The target is a Nuclear transport factor 2 family protein from Pseudomonadota, and the sequence may be one domain of it. Proteins of this family typically fold into a cone-like shape, with a curved sheet wrapped against helices.

Target sequence: MNEMTAQTLLDRAAISDVFHRYALSADTRDWELFRSCFTDDLEVDFTSLWPGAVFHGADVWVAKARDVVNALDATQHIITNHTHDIQGDTATCTAYLHAQHVFKNDVGGDQLILGGYYRYEMVRSSDGWKIRKYSLTVTWTNGNSALFDLADEKMKQQAAG

The binder is a minibinder, a single small protein of 63 residues.

Starting binder sequence: MDLEFYEEELGFDFENGDIDLFLDEDGELSPERMREALRERGIDPKDYSLMFIRDALREYLAR

Structure prediction before any mutation:
């Protein structure tokens, strides 16, 4: 357990604000704000949701996340139950994720909920705390498991047309 | 995305012709063809992200 100093309290709040900014920026499609959550050399492991989904570099990841989210009708990320283990200018953190995704389609249901948690490696930079590495572990889902692919297919058809 | 990962994971040899199973008659990657090819191998398409498989294949095809 970290020593509870004034700086530790400020750091816990600032780190949790990054998680809130992450969720809000994705859900409002503010990709500059979303990008601001990450270091340039970000490492991402979303293999629990999508086999093979490992990314290096924030610009690569933001482009993929943008394409996924922009293809949907709506998203809502609820990120709670934050934990912080702060060691100076680095921190290891966890948070629960409950994320709704909506896409109206002719094939199946129009919703998919992901339940699970993130694990983070955070670093303090000159611009504040940022995510250096994170992973998503999906523990349950509810809804149409094809939702992401259906949305992507429609978006690519419209771009081609 | 690592094409070798998908070759090993899904059991395709994309570099030796299996890529053609994923293409339509115009030579474009086709979600319908991808689902068919996966199903013929006993793979449920919903267990994978077709968009990421497509991206890996497009990078290979662009070489």
């Amino acid at each position: 357990m970290n020593e509870m100093t004034a700086q530790t309290l400020l750091d816990r709040a600032a780190i949790s604000d990054v998680f809130h900014r992450y969720a809000l920026s994705a859900d409002t499609r503010d990709w500059e704000l979303f990008r601001s959550c990450f270091t340039d050399d970000l490492e991402v492991d979303f293999t629990s949701l999508w086999p093979g989904a490992v990314f290096h570099g924030a610009d690569v990841w933001v482009a993929k996340a943008r394409d996924v989210v922009n293809a949907l009708d709506a998203t809502q990320h609820i990120i709670t139950n934050h934990t912080h283990d702060i060691q100076g200018d680095t921190a290891t953190c966890t948070a629960y994720l409950h994320a709704q995704h909506v896409f109206k389609n002719d094939v199946g249901g129009d919703q998919l909920i992901l339940g699970g948690y993130y694990r983070y490696e955070m670093v303090r930079s000159s611009d504040g705390w940022k995510i250096r590495k994170y992973s998503l572990t999906v523990t349950w889902t509810n809804g149409n498991s094809a939702l992401f692919d259906l949305a992507d297919e429609k978006m690519k058809q419209q771009a081609a047309g | 995305m690592d094409l070798e990962f998908y070759e090993e994971e899904l059991g395709f040899d994309f570099e030796n012709g299996d890529i053609d199973l994923f293409l339509d008659e115009d030579g474009e990657l086709s979600p319908e063809r991808m689902r068919e090819a996966l199903r013929e191998r006993g793979i449920d398409p919903k267990d994978y992200s077709l968009m990421f498989i497509r991206d890996a294949l497009r990078e290979y095809l662009a070489r």

Where on the target does the binder sit? One part of the site is a loop, Trp50, Pro51, Gly52 and Ala53, with Phe55 on the strand just after it. Lys64 and Val68 lie on a helix nearby. The rest comes from late in the chain: Ser145 in a loop, then a helical stretch with Ala146, Phe148, Asp149, Leu150, Asp152, Glu153 and Lys156. So the surface mixes greasy and aromatic patches with a cluster of acids and two lysines.

The binder meets it with three regions: its N-terminal end, including helix 1; helix 3; and the loop at 46 to 49 that leads into helix 4. Everything below, structures and outcomes alike, is computed by a prediction model, and no experiment has tested it. Each mutant is compared with the template, the best design so far, which at the outset is the starting design.

What happens when the loop residue Lys46 becomes neutral and shorter, in the mutation Lys46Asn? The mutant is superior by the score, and it becomes the template. In the old model Lys46 rests against the target's Ala146; Asn46 only grazes Ser145 and Ala146. A lighter contact does not explain a gain, so the cause stays open. What the model does suggest is that a long, charged side chain is not needed here.

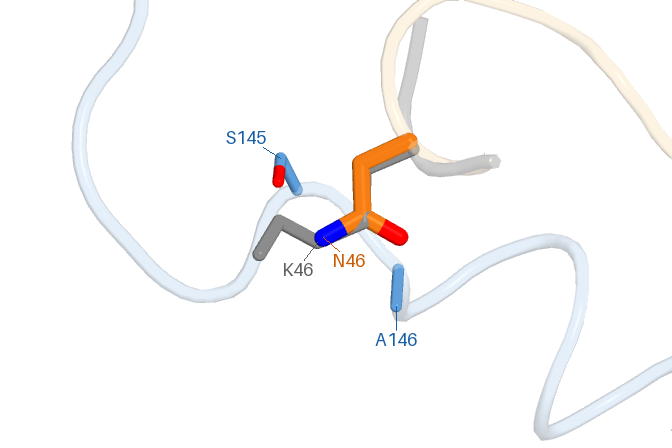
Lys46Asn on the binder, old side chain in gray and new one in orange, beside the target's Ser145 and Ala146 in blue. Each close-up shows one of several predicted models, with close polar atoms joined by dashes; the text counts only contacts that most of the models share.

Now take two positions together: Pro31Ala at helix 3 and Asp47His in the loop. How does this pair fare? It is far inferior by the score, and the template stays. Pro31 sits against the target's Glu153, while Asp47 makes only slight contact with Pro51. With both mutations the model no longer settles on a way of docking, so no new contacts can be read. Alanine offers less surface than proline, which may matter, but the pair cannot be separated.

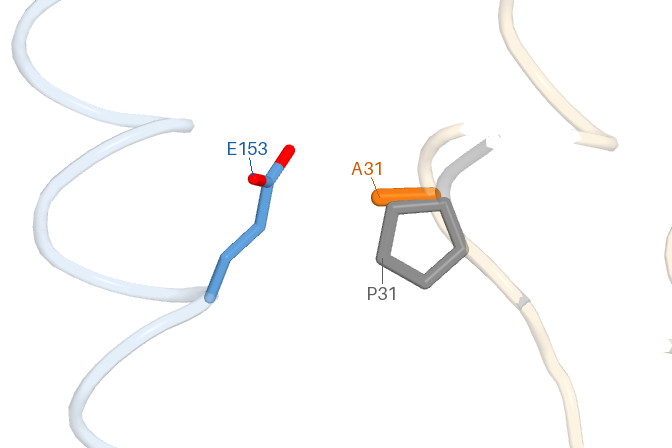
Pro31Ala on the binder, near the target's Glu153.

Can the binder do without the hydroxyl of Tyr6 on helix 1 while Phe52 on helix 4 turns into a charged residue, as in Tyr6Phe with Phe52Arg? By the score this mutant is far inferior, so the template is kept. Tyr6 uses its side chain to hydrogen-bond the backbone of the target's Pro51, and phenylalanine cannot do that. Phe52 packs among Trp50, Ala53 and Phe55, a greasy setting that probably suits an aromatic ring better than a positive charge. The docking is lost in the model, and either mutation, or both, could be responsible.

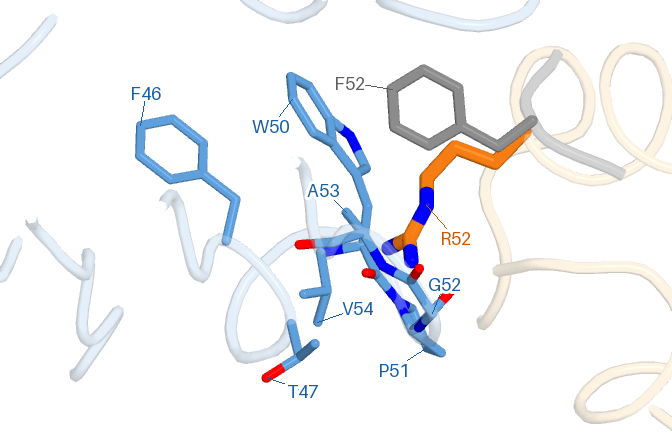
Phe52Arg modelled onto the earlier pose, among target residues including Trp50, Pro51, Ala53 and Val54.

What if Arg35 on helix 3 loses its charge and Leu50, at the start of helix 4, becomes a polar ring: Arg35Asn plus Leu50His? Again the mutant is far inferior by the score and the template holds. Arg35 forms a salt bridge with the target's Glu153, which neutral asparagine cannot replace. Leu50 packs on Asp149 and also hydrogen-bonds to it through its own backbone. The mutant has no dependable pose, and the two changes are not tested apart. The missing charge pair is one plausible reason.

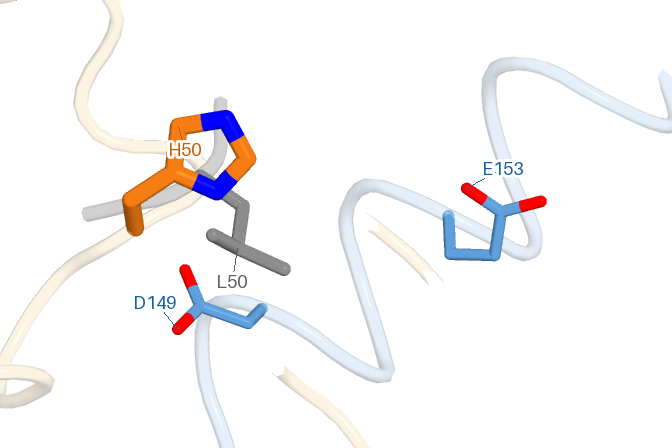
Leu50His on the binder, with the target's Asp149 and Glu153.

Helix 4 also carries Met51. Does a long, positively charged side chain work there, in Met51Arg? No: the score puts it far below the template, which it does not replace. This is a single mutation, so the loss belongs to it. Met51 lies against the target's Trp50, Val68 and Asp152, and its backbone hydrogen-bonds to Asp149. Arginine might be expected to like the nearby acids, yet the model finds no reliable docking. Most likely the charge is poorly placed against Trp50 and Val68.

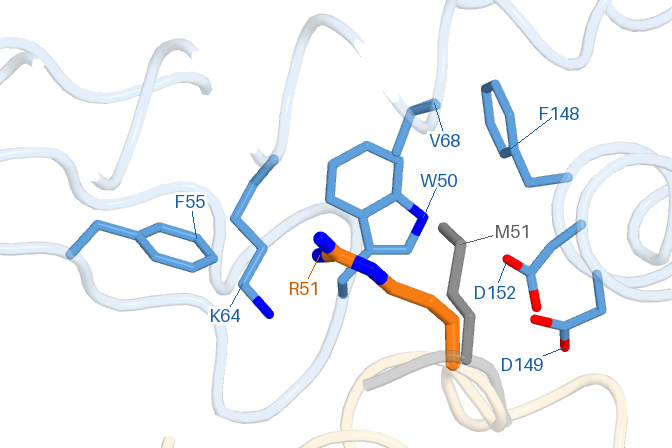
Met51Arg modelled onto the earlier pose, near the target's Trp50, Val68, Asp149 and Asp152.

Consider helix 3 and helix 4 at once: Pro31Tyr brings in a large aromatic residue, and Arg54Gly removes a side chain altogether. Better or worse? The double mutant is superior by the score and is the new template. Where Pro31 touches only Glu153, Tyr31 reaches Asp149, Asp152 and Glu153 and hydrogen-bonds to Asp152. Arg54 gives up a salt bridge with Asp152, but also an uneasy closeness to the positive Lys156. Arg58 now lies against that lysine instead. The wider contact of Tyr31 plausibly helps, though the gain belongs to the pair.

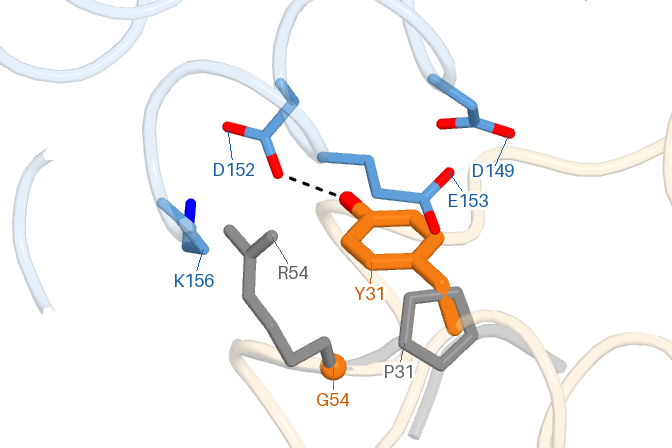
Pro31Tyr and Arg54Gly on the binder, facing the target's Asp149, Asp152, Glu153 and Lys156.

In the loop, what do two small changes do together: Asp47Glu, which keeps the charge, and Ser49Ala, which drops a hydroxyl? This mutant is far superior by the score and takes over as the template. Its contacts hardly move. Glu47 grazes the target's Pro51 as Asp47 does, and Ala49 stays packed on Trp50 as Ser49 does. Phe52 additionally reaches Val68. Losing a polar group beside a tryptophan may help, but the contacts do not account for so large a gain, nor say which mutation matters more.

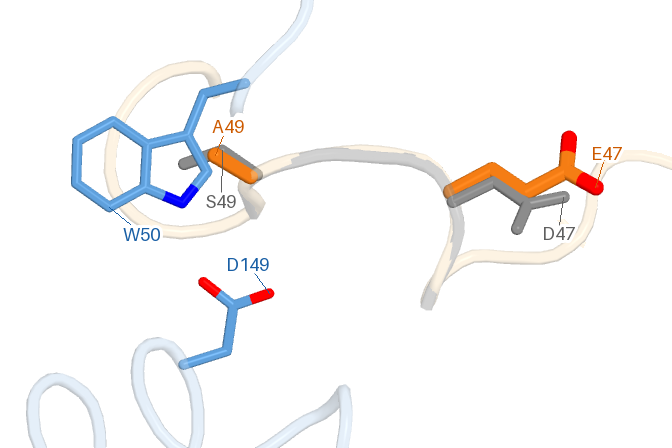
Ser49Ala and Asp47Glu on the binder, near the target's Trp50 and Asp149.

Is any greasy residue good enough at position 5 on helix 1? Phe5Ile puts that to the test. The mutant turns out far inferior by the score, and the template does not change. Phe5 packs on the target's Pro51 and Gly52; Ile5 loses Pro51 and only brushes Gly52. Isoleucine is hydrophobic too, so greasiness alone does not seem to suffice. The flat aromatic ring probably covers this loop better.

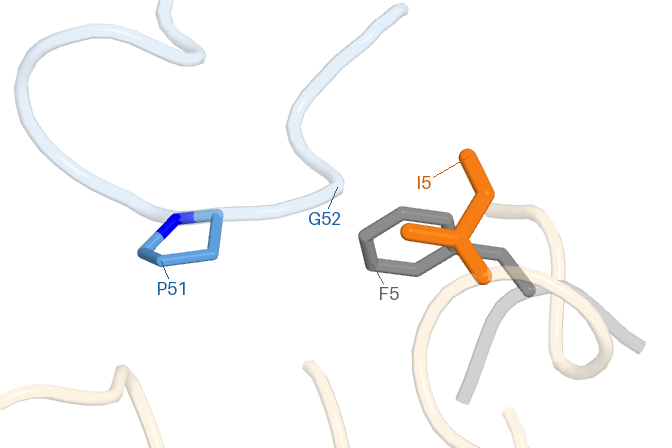
Phe5Ile on the binder, against the target's Pro51 and Gly52.

How about a greasy residue in the loop and an aromatic one late in helix 4, with Asn46Leu and Arg58Tyr? Far inferior by the score, this pair leaves the template in place. Asn46 has only light contact with Ser145 and Ala146, and Arg58 lies along Lys156 despite their like charges. Neither contact looks precious, yet the mutant loses its settled pose. The old contacts do not explain why, and the blame cannot be divided.

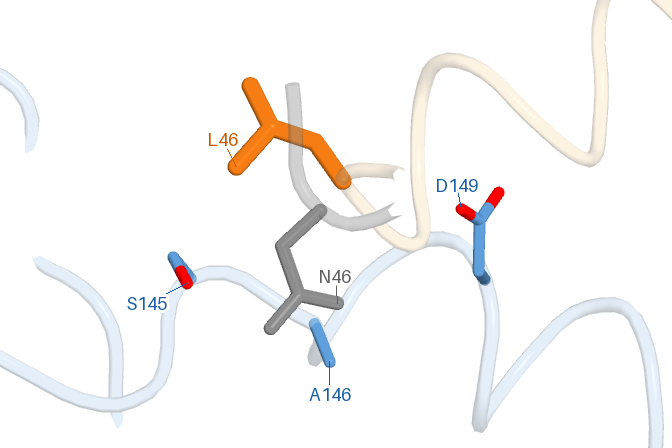
Asn46Leu modelled onto the earlier pose, near the target's Ser145, Ala146 and Asp149.

What if proline returns to position 31 while the binder's first residue turns polar: Tyr31Pro with Met1Gln? The mutant is inferior by the score, though by less than many others, and the template remains. Pro31 touches only Glu153, so the contacts with Asp149 and Asp152 go, along with the hydrogen bond. Gln1 still packs on the target's Phe55 but no longer on Lys64. The smaller reach of proline fits the loss, with Met1Gln as a possible contributor.

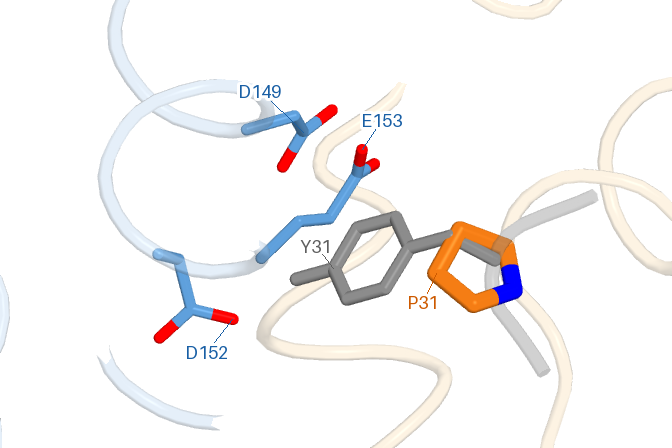
Tyr31Pro on the binder, by the target's Asp149, Asp152 and Glu153.

Back to position 5: does a longer, flexible greasy chain do the job, in Phe5Met? It does not; the mutant is far inferior by the score and the template stands. Met5 still packs on Gly52 but loses Pro51. As with isoleucine, a hydrophobic side chain without a ring falls short, which strengthens the inference that aromaticity counts here.

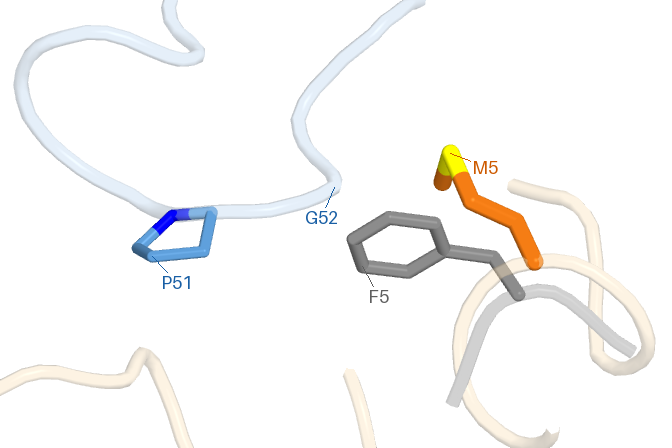
Phe5Met on the binder, with the target's Pro51 and Gly52.

Three acids surround Tyr31. Should a positive charge do better there, as in Tyr31Lys? By the score it is far inferior, and the template is retained. The expected charge pair does appear: Lys31 makes a salt bridge with Asp152 and packs on Asp149 and Glu153. Asn46 even gains a hydrogen bond to Ser145. Elsewhere, however, Met51 loses Phe148 and Phe52 loses Val68. Complementary charge evidently does not make up for the missing tyrosine in the model, perhaps because lysine lacks the broad aromatic ring.

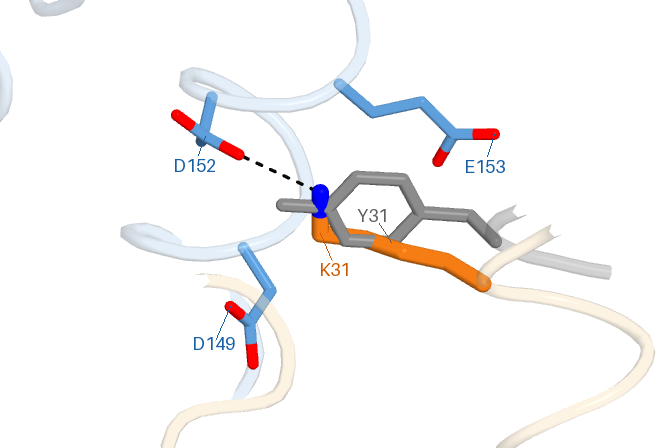
Tyr31Lys on the binder, among the target's Asp149, Asp152 and Glu153.

Next, two side chains shrink: Glu47Ser in the loop and Leu50Ala at the start of helix 4. Can the interface take it? The mutant is far inferior by the score, so nothing is carried forward. Glu47 only grazes Pro51, whereas Leu50 packs on Asp149 and holds it with a backbone hydrogen bond. Alanine has a backbone too, but much less side chain to pack, a likely weakness. The pose is no longer dependable, and the pair is not resolved into its parts.

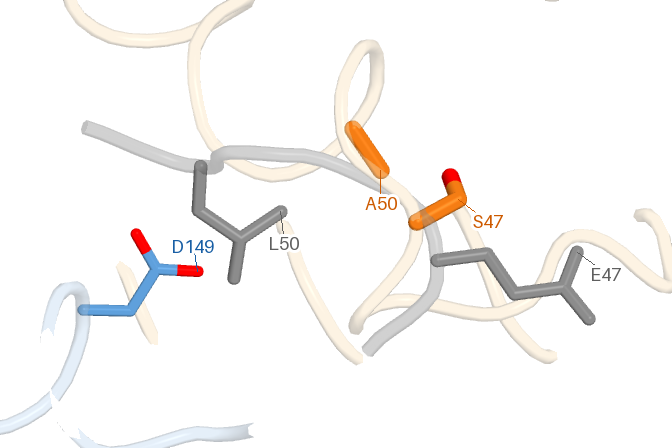
Leu50Ala and Glu47Ser modelled onto the earlier pose, near the target's Asp149.

If small fails at position 50, does large succeed? The mutant Leu50Phe also carries Asp55Glu, one carbon longer at the same charge, on helix 4. It is far inferior by the score, and the template stays put. Leu50 packs on Asp149; Asp55 forms a salt bridge with the target's Lys64. Glutamate could in principle keep that pairing, but no trustworthy pose shows whether it does. A ring may be too bulky at position 50, though the longer acid could equally be at fault.

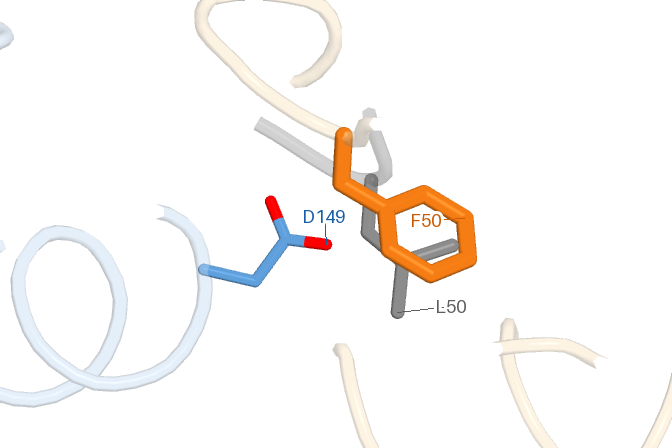
Leu50Phe modelled onto the earlier pose, near the target's Asp149.

What becomes of the N-terminal end when Met1Glu and Phe5Leu arrive together? The result is far inferior by the score, and the template is unchanged. Met1 packs on Phe55 and Lys64, while Glu1 keeps no steady contact, even with a lysine close by. Leu5 merely brushes Gly52 and loses Pro51, the same loss seen with isoleucine and methionine. That pattern makes Phe5Leu a credible part of the drop, without clearing Met1Glu.

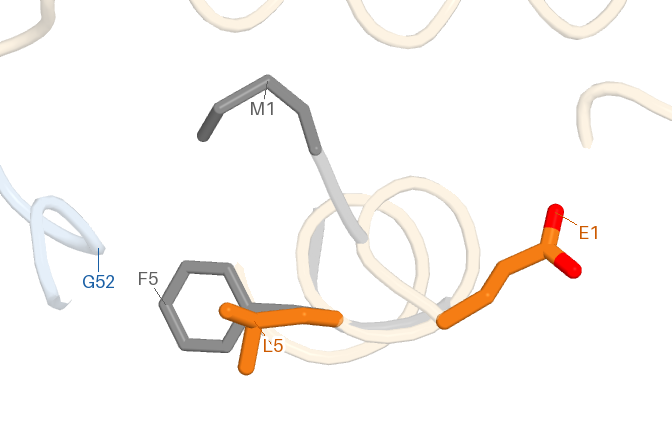
Met1Glu and Phe5Leu, with the old binder laid onto the new pose, near the target's Gly52.

Would a still larger aromatic residue improve position 31? Here Tyr31Trp comes with Arg58Gln on helix 4. The pair is far inferior by the score and does not displace the template. Trp31 packs on the same three acids, Asp149, Asp152 and Glu153, but the hydrogen bond to Asp152 is gone. Gln58 has no steady contact, and Asp55 now pairs with Lys156. Tyrosine's hydroxyl may be what tryptophan lacks, yet Arg58Gln clouds the reading.

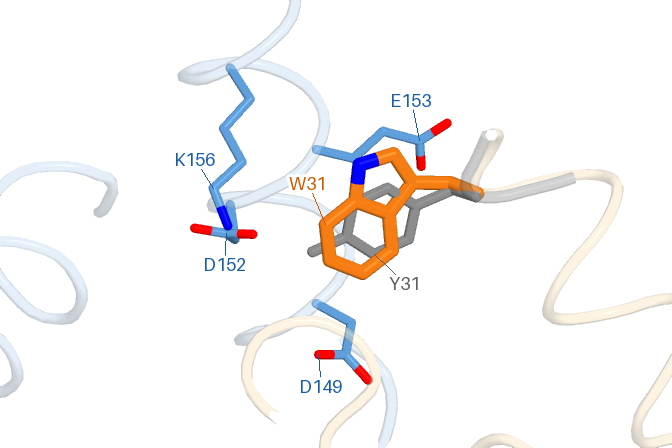
Tyr31Trp on the binder, facing the target's Asp149, Asp152, Glu153 and Lys156.

Does the same swap suit the loop, in Tyr48Trp? This single mutation is far inferior by the score, and the template remains as it is. Tyr48 packs on the target's Pro51. Tryptophan is also aromatic, yet the model shows no reliable docking. Its greater bulk is a reasonable suspect, since the site evidently wants more than just any ring.

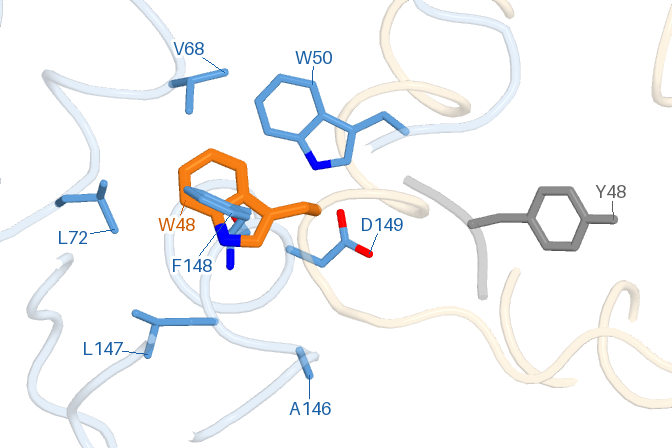
Tyr48Trp modelled onto the earlier pose, near target residues including Trp50, Val68, Ala146 and Phe148.

Position 53 on helix 4 has no steady contact with the target. Is it therefore free to change, as in Ile53Phe combined with Met1Gln? The mutant is far inferior by the score, leaving the template untouched. Met1 packs on Phe55 and Lys64, and glutamine is more polar. Ile53 touches nothing steadily, so contacts say little about its role; a bulkier ring could disturb its surroundings. The docking is lost, and the share of each mutation is unknown.

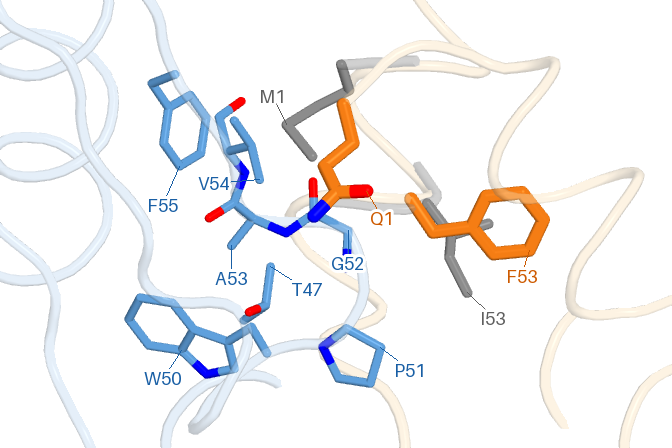
Met1Gln and Ile53Phe modelled onto the earlier pose, near target residues including Trp50, Gly52, Ala53 and Phe55.

Finally for the loop, how does it respond to a smaller, more polar ring beside a larger greasy chain, Tyr48His with Ala49Leu? Far inferior by the score, the mutant is not carried forward. Tyr48 packs on Pro51 and Ala49 on Trp50, and neither contact can be traced in an unsettled model. Leucine may be too big for the space alanine fills, but the two mutations are not separated.

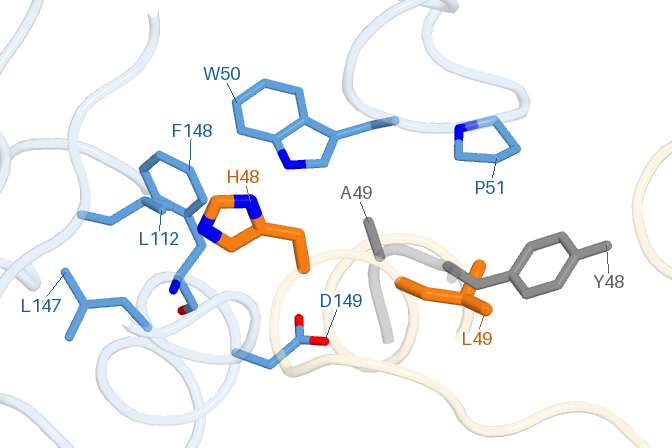
Tyr48His and Ala49Leu modelled onto the earlier pose, near target residues including Trp50, Pro51, Phe148 and Asp149.

The best design is therefore the template set by Asp47Glu with Ser49Ala. It also carries Lys46Asn, Pro31Tyr and Arg54Gly, and it is far superior to the starting design by the score. Its interface is predicted with confidence, though whether it binds in reality is unknown.

Final binder sequence: MDLEFYEEELGFDFENGDIDLFLDEDGELSYERMREALRERGIDPNEYALMFIGDALREYLAR

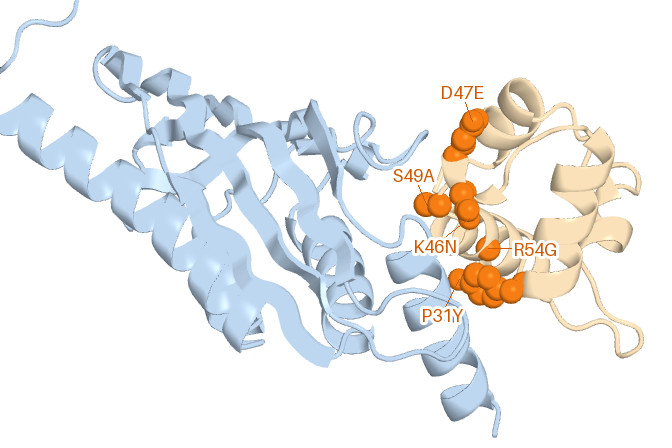
The whole final complex, target in pale blue and binder in pale orange, with the side chains that differ from the start as orange spheres.

So what does this target want from a binder, as far as the predictions go? At its Pro51 and Gly52 loop, they favor phenylalanine at position 5: isoleucine and methionine each fail alone, and leucine fails in a pair. Tyr48 also serves this loop, and tryptophan is no substitute. Tyr6 adds a side-chain hydrogen bond to the backbone of Pro51, though its loss is seen only alongside another mutation.

Around Trp50, Phe55 and Val68, the predictions favor uncharged, greasy side chains. Met51 does not tolerate arginine, and Phe52 probably does not either. Next to Trp50, small Ala49 sits in the best design, while leucine there appears only in a losing pair. Met1, near Phe55 and Lys64, is best left alone for now, since every mutant that changes it loses, always in company.

Facing Asp149, Asp152 and Glu153, tyrosine at position 31 is favored for its ring and its hydrogen bond together. Lysine alone does far worse there, so answering acid with base is not enough. Arg35 and Asp55 make salt bridges with Glu153 and Lys64 and are worth keeping, although neither is tested alone. Leucine at position 50 outlasts histidine, alanine and phenylalanine, each tried with a partner.

What should be avoided? Charge set against the greasy patch, loss of the ring at position 5, and extra bulk at position 48. Light contact does not mean freedom either: mutants that change positions 46, 53 or 58 can lose badly, even when the contacts do not say why.